# Side-chain replacements in a minibinder against a Symmachiella PilZ domain

The binder covers a surface of the target formed by two helical segments, a group of strands and the loops around them. The target is a PilZ domain-containing protein from Symmachiella, possibly represented here by a single domain, and the binder is a three-helix miniprotein of 69 residues. Every structure and effect described is computed, not measured.

Target sequence: MVIANSQDQKIELQNYLQRLTDATDPQPANIVELRIEERLSRTLPTLVAPWGENGPAIDQAMFVVTKNLSATGVSLISQTGIETENLLMVLLNQSEFRFLKGLVRYRRPIDGGFVQVGVELERIVDPCEFPKLLQLAKLIARLNRS

Starting binder sequence: SVEDLIKIAENIGPKLNVKQIEDVIKKYYKKIKKGEATPEGIEIYLIAESQKKNYDIIKKLLKKLKKEL

Structure prediction before any mutation:
Amino acid sequence: MVIANSQDQKIELQNYLQRLTDATDPQPANIVELRIEERLSRTLPTLVAPWGENGPAIDQAMFVVTKNLSATGVSLISQTGIETENLLMVLLNQSEFRFLKGLVRYRRPIDGGFVQVGVELERIVDPCEFPKLLQLAKLIARLNRS
Amino acid sequence: SVEDLIKIAENIGPKLNVKQIEDVIKKYYKKIKKGEATPEGIEIYLIAESQKKNYDIIKKLLKKLKKEL
């Protein structure tokens, strides 16, 4: 799918995030009411890679998990700091996925050796723009078929 | 090609320190059982548990990926 302008790209991104938010129930403020299983069903394994001058550096990709999803952004939990300002992200859920370009807005250390990383989502990325990204898209699609 | 996919998969291994995650689970679960956990401590416990579960999910995905080759 080709997105022609920045307003269309923002609309498509917001629609994707809304579908993900609808697939996970709103999180209650009272932790006593949560079961670990229900909490874990709302987190997504996520692939991230630095976005360099020549596009996403897939050879430097690593797995993290989401903590929060919103209409404008994603917070991630990592054990290592994510040191770059620009990221490629892939939220691994269900049978649909999108490649996202994001901007790191903050990094907050959490006790226990974790880092919360706040990411503002900029746009959906067409994987055909980068050969290694297209190869990754094919790999993820095969994994999702099972 | 399939070989290119293998190279990509081999470069995307998990970078998680599972021992550290398990130590956090143990520390904060102990506080919860004693009734000494703060709301922040309960949140840290749930973060660590989610990391452990997702580590297991990631391991299964990588194993499945290697079988595709």

Initially, the binder's first helix lies against target L47, F63, Q135 and L139, and its second meets target Q79 and F114. The long third helix reaches from target I36 across the strands to R142. Each mutant is made from the running best and compared with it.

## 1. L5V and E68S

Should L5V and E68S be adopted, the target is predicted to be held about as tightly as before. In the first helix, valine keeps leucine's contact with target L139 but no longer reaches Q135. At the end of the third helix, serine gives up the salt bridge to target R142, which suggests that this ion pair contributes little. The starting design remains the running best.

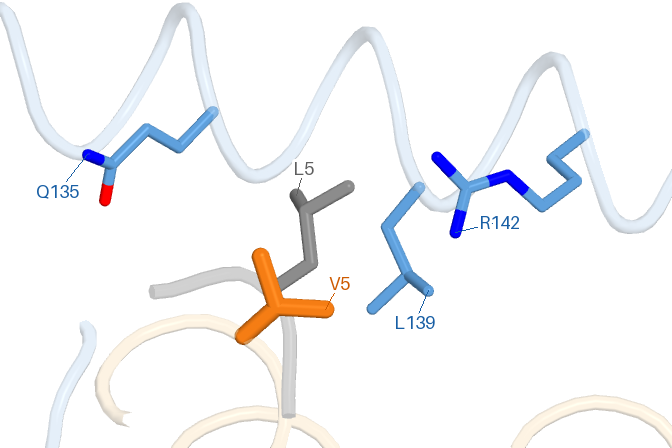
L5V beside target Q135, L139 and R142, with the old side chain gray, the new one orange and target residues blue, as in all close-ups. Each close-up shows one of several predicted models, with close polar atoms joined by dashes; a bond that most other predictions lack is treated as absent in the text.

## 2. A48D and E49D

The predicted affinity of the A48D/E49D mutant decreases, and it is set aside. In the third helix, A48 rests on target F114, while E49 only grazes target L40. The mutant cannot be placed reliably, so its contacts are unknown. A carboxylate beside an aromatic ring is a plausible cost, as is aspartate's low helix propensity.

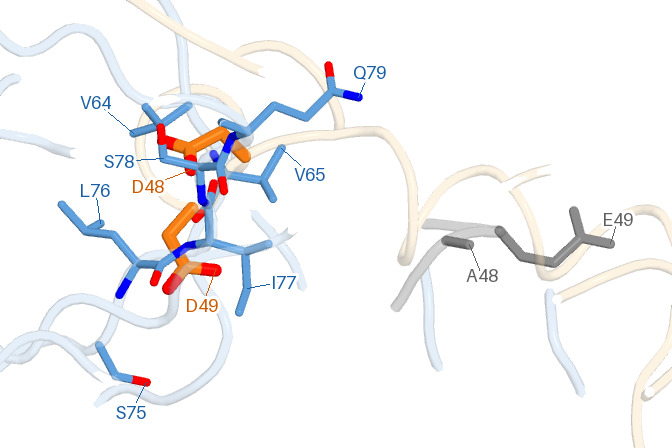
A48D and E49D, superimposed on the earlier pose, with target V64, V65, I77 and Q79.

## 3. I21A and I44K

With I21A and I44K, the predicted change in binding is a large decrease. Binder I21, in the second helix, lies against target Q79 and F114, and binder I44, in the third, against target D111. Lysine might seem to suit that aspartate, yet no dependable pose emerges. Losing bulky nonpolar side chains may weaken the interface or the binder's fold. Neither replacement is kept.

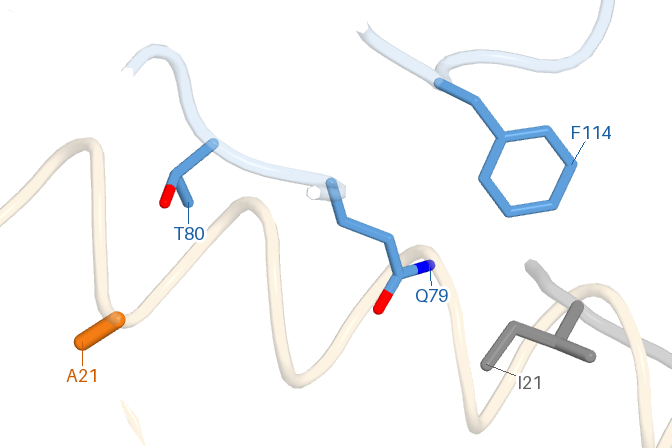
I21A, superimposed on the earlier pose, with target Q79, T80 and F114.

## 4. L5W and L16Q

The effect of L5W with L16Q is predicted to be neutral. Tryptophan keeps target L139 and, in place of Q135, reaches target I58, K132 and L136. In the loop after the first helix, glutamine loses leucine's packing on target Q79. A gain and a loss may cancel, or both may be small. The running best is unchanged.

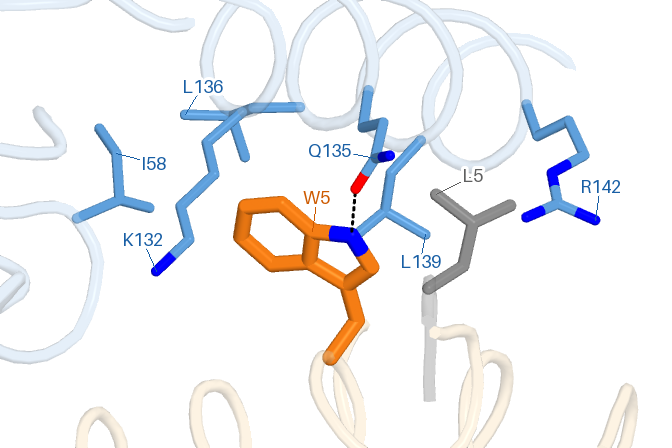
L5W among target I58, K132, Q135, L136 and L139.

## 5. N17D and S50A

N17D and S50A bring a large gain in predicted affinity, and this mutant becomes the running best. Loop residue 17 keeps its backbone hydrogen bond to target Q79. In the third helix, serine sits against target T43, whereas alanine settles on V65, a nonpolar neighbor that should suit a methyl group better than a hydroxyl.

The whole binder shifts. Its first helix gains contacts with target A61, K138 and L139, while binder E43 loses its salt bridge to target R39. The improvement may come from this reseating and cannot be assigned to either replacement alone.

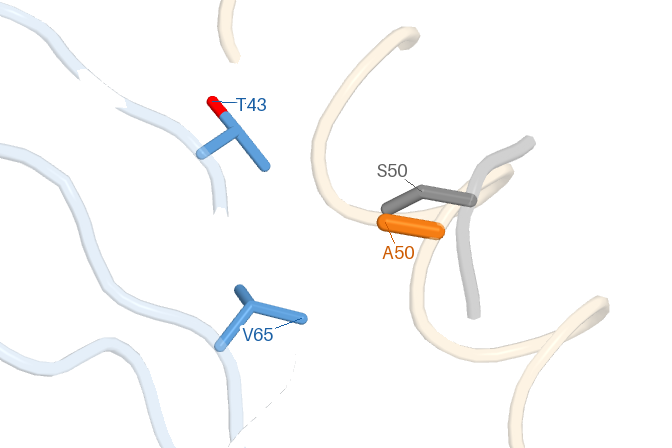
S50A with target T43 and V65, the earlier binder superimposed on the new pose.

## 6. D4Q and V24H

According to the model, D4Q with V24H likely diminishes binding, so the pair is dropped. In the first helix, glutamine loses aspartate's hydrogen bond to target Q135. In the second, histidine keeps valine's packing on target G112 and F114 and adds a hydrogen bond to the G112 backbone. However, binder Q20 loses its bond to the target G113 backbone, perhaps because the larger ring crowds this loop.

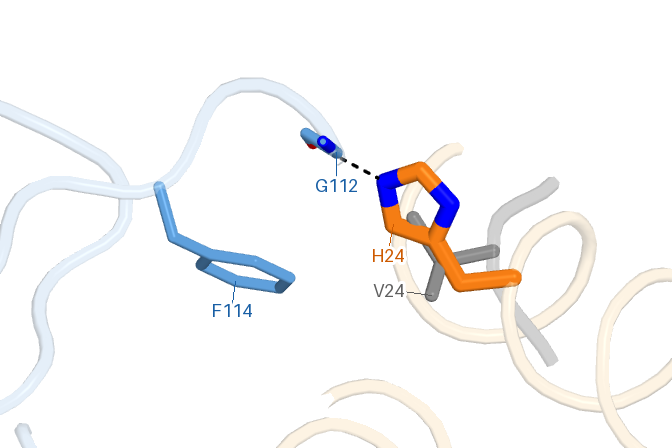
V24H against target G112 and F114.

## 7. I12V and A50L

Should I12V and A50L be adopted, the target is expected to be held far more weakly. In the first helix, I12 spans target L47, A61 and F63, but the shorter valine reaches only F63. Leucine at position 50 leaves target V65 and merely brushes T43. One side chain seems too small for its site and the other too large, and both are discarded.

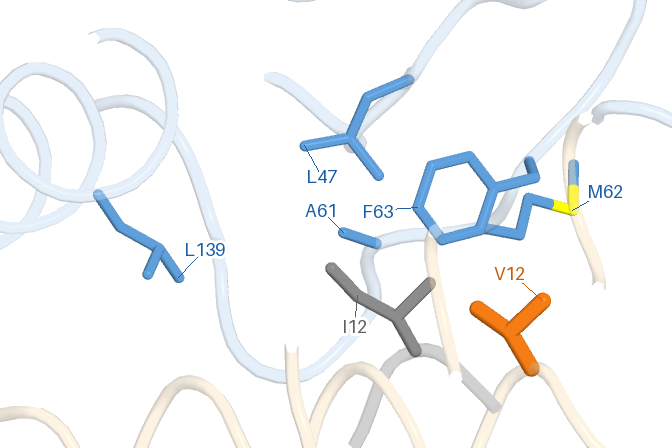
I12V with target L47, A61, M62, F63 and L139.

## 8. L5N and N54D

The predicted affinity of the L5N/N54D mutant falls sharply, and the running best stands. Binder L5 lies on target K138 and L139, and binder N54, in the third helix, on target F63. The mutant's position is too uncertain to read contacts from. Both replacements put greater polarity against nonpolar surface, which probably carries a desolvation cost.

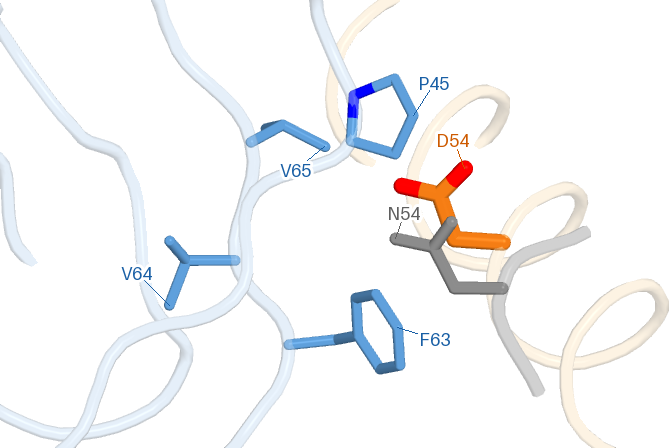
N54D with target P45, F63, V64 and V65.

## 9. Q51K and I58F

For Q51K with I58F, both in the third helix, the predicted change in binding is a decrease. Binder Q51 hydrogen-bonds to the backbone of target F63, whereas lysine bonds to the backbone of target I77 instead. Phenylalanine keeps target F63 and adds L139 and L143, but binder N54 loses its contact with F63. The added packing does not appear to offset these rearrangements, and neither replacement is retained.

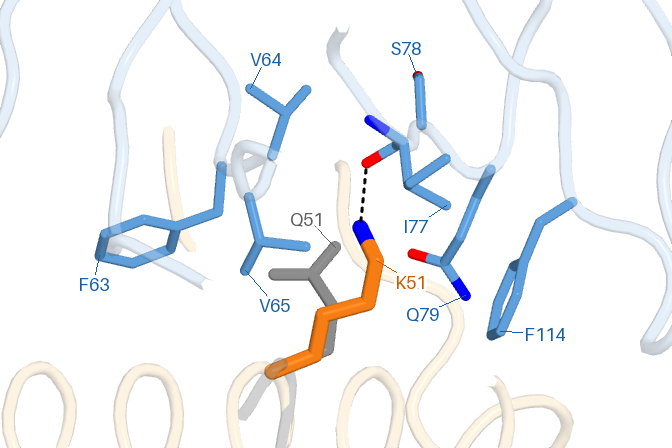
Q51K with target F63, V64, V65, I77 and F114.

## 10. L46Y

L46Y is predicted to be neutral for binding and is not carried forward. In the running best, this third-helix leucine has no consistent partner on the target. Tyrosine reaches target Q27, P28 and T43, but these contacts may be too peripheral to add much.

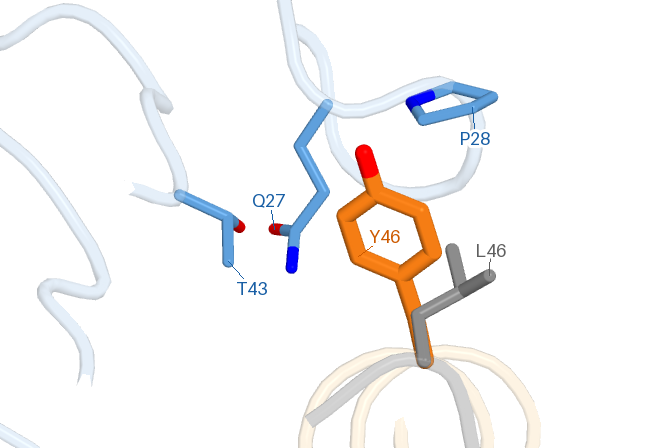
L46Y beside target Q27, P28 and T43.

## 11. D17N and V24L

D17N and V24L bring a loss in predicted affinity, so D17 and V24 stay. Restoring asparagine preserves the backbone bond to target Q79, and leucine still lies on target G112 and F114. As with histidine at position 24, however, binder Q20 loses target G113 and binder A48 loses target F114. This repetition suggests limited room, although removing the charge at position 17 may also contribute.

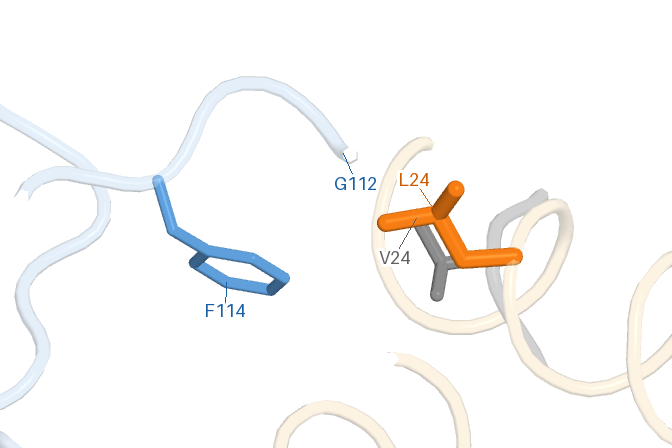
V24L against target G112 and F114.

## 12. I8L

According to the model, I8L likely has no appreciable effect on binding. This first-helix position keeps target L136 and L139 and exchanges Q135 for target I58. The hydrophobic patch seems to accept either isomer, and the running best keeps isoleucine.

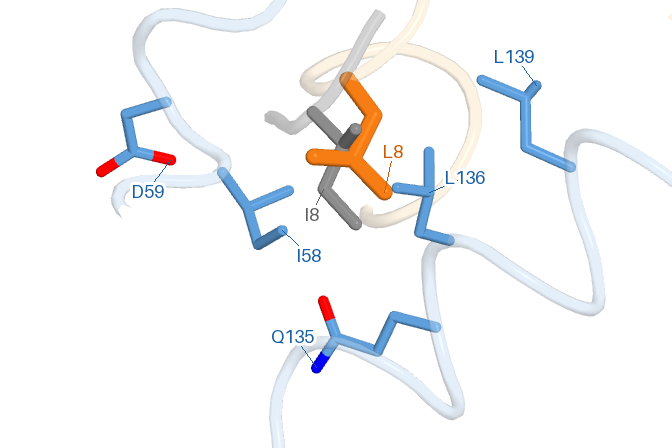
I8L with target I58, D59, Q135, L136 and L139.

## 13. Q51I

Should Q51I be adopted, the target is predicted to be held much more weakly. Isoleucine packs against target V65 and F114, but its side chain cannot reproduce glutamine's hydrogen bond to the target F63 backbone. The binder shifts, and its first helix loses contacts with target Q60, Q135 and K138. This lone replacement, which is rejected, suggests that glutamine anchors the pose, consistent with the earlier lysine mutant.

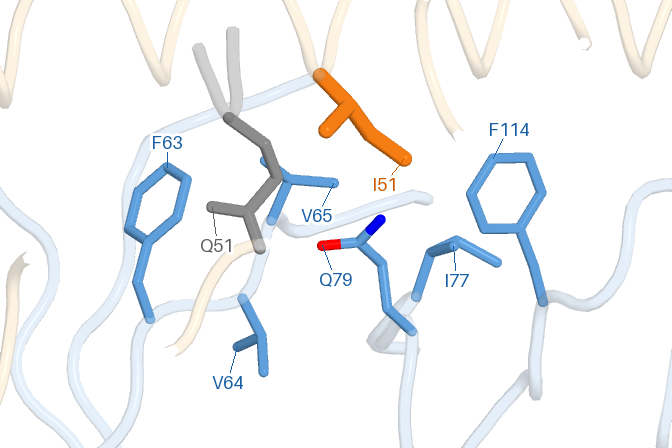
Q51I with target F63, V64, V65, I77, Q79 and F114.

## 14. Y29G and E49L

The predicted affinity of the Y29G/E49L mutant increases, making it the running best. Position 29, in the second helix, has no persistent target contact as either residue. At position 49, glutamate also lacks one, but leucine packs against target L40. This hydrophobic pairing is a plausible explanation, though an indirect effect of glycine cannot be excluded.

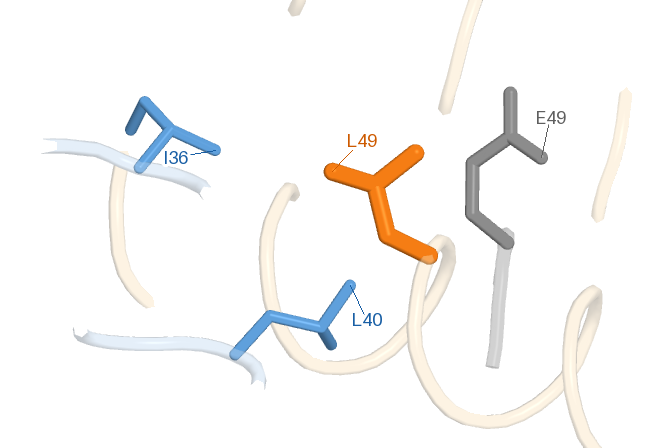
E49L beside target I36 and L40.

## 15. L16F

For L16F, the predicted change in binding is an increase, and the replacement is kept. Both side chains touch target F63, but phenylalanine offers a broader, aromatic face. Elsewhere, binder Q51 gains contact with target Q79, and binder K53 forms hydrogen bonds to target T43 and the L40 backbone. Better packing in the loop may help seat the third helix.

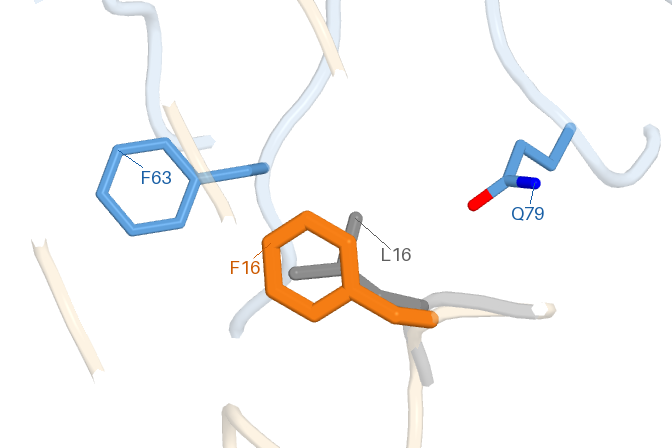
L16F with target F63 and Q79.

## 16. I47G

The effect of I47G is predicted to be unfavorable, and isoleucine stays. From the third helix it packs on target I77 and F114, whereas glycine scarcely touches V65 and F114. Binder I44 also loses target F114, and binder K53 its bond to the target L40 backbone. Glycine probably leaves a cavity and loosens the helix.

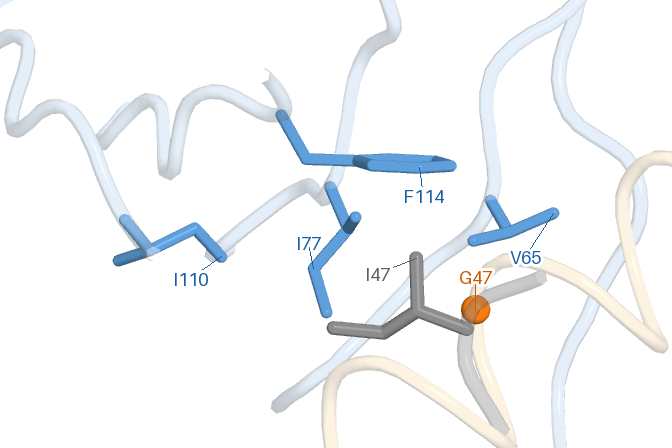
I47G with target V65, I77, I110 and F114.

## The final design and the target's preferences

The best design overall is mutant 15, which carries L16F, N17D, Y29G, E49L and S50A. Its interface is modelled with confidence, and its predicted binding is far stronger than that of the starting design.

Final binder sequence: SVEDLIKIAENIGPKFDVKQIEDVIKKYGKKIKKGEATPEGIEIYLIALAQKKNYDIIKKLLKKLKKEL

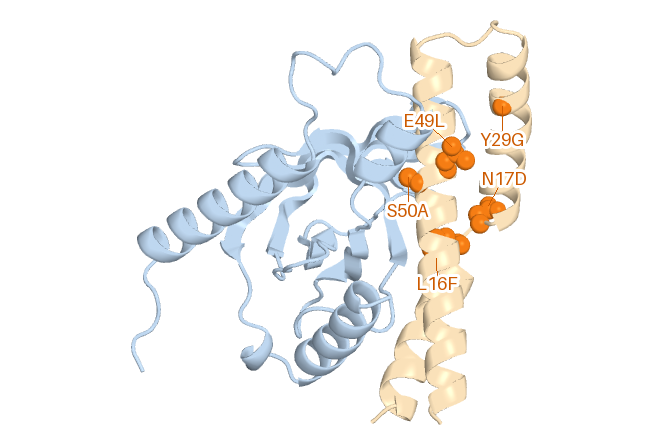
The final complex, with the target pale blue, the binder pale orange and side chains that differ from the start as orange spheres.

The predictions favor nonpolar side chains sized to their sites: binder I12 and F16 against target F63, I47 against target I77 and F114, and L49 against target L40. They favor a small alanine at position 50, over target V65, and a compact valine at 24. Binder I21 and I44 are worth preserving, although these, like positions 12, 24, 49 and 50, are only changed in pairs.

The clearest polar preference is for binder Q51, which bonds to the target F63 backbone and Q79, with D17, Q20 and K53 supplying further hydrogen bonds. Positions 5 and 8 appear to accept different hydrophobic residues, while 46 and 68 seem permissive. The predictions disfavor replacing Q51, hollowing out position 47, enlarging 24 or 50, and placing aspartate at 48 or 54, against the target's aromatic rings.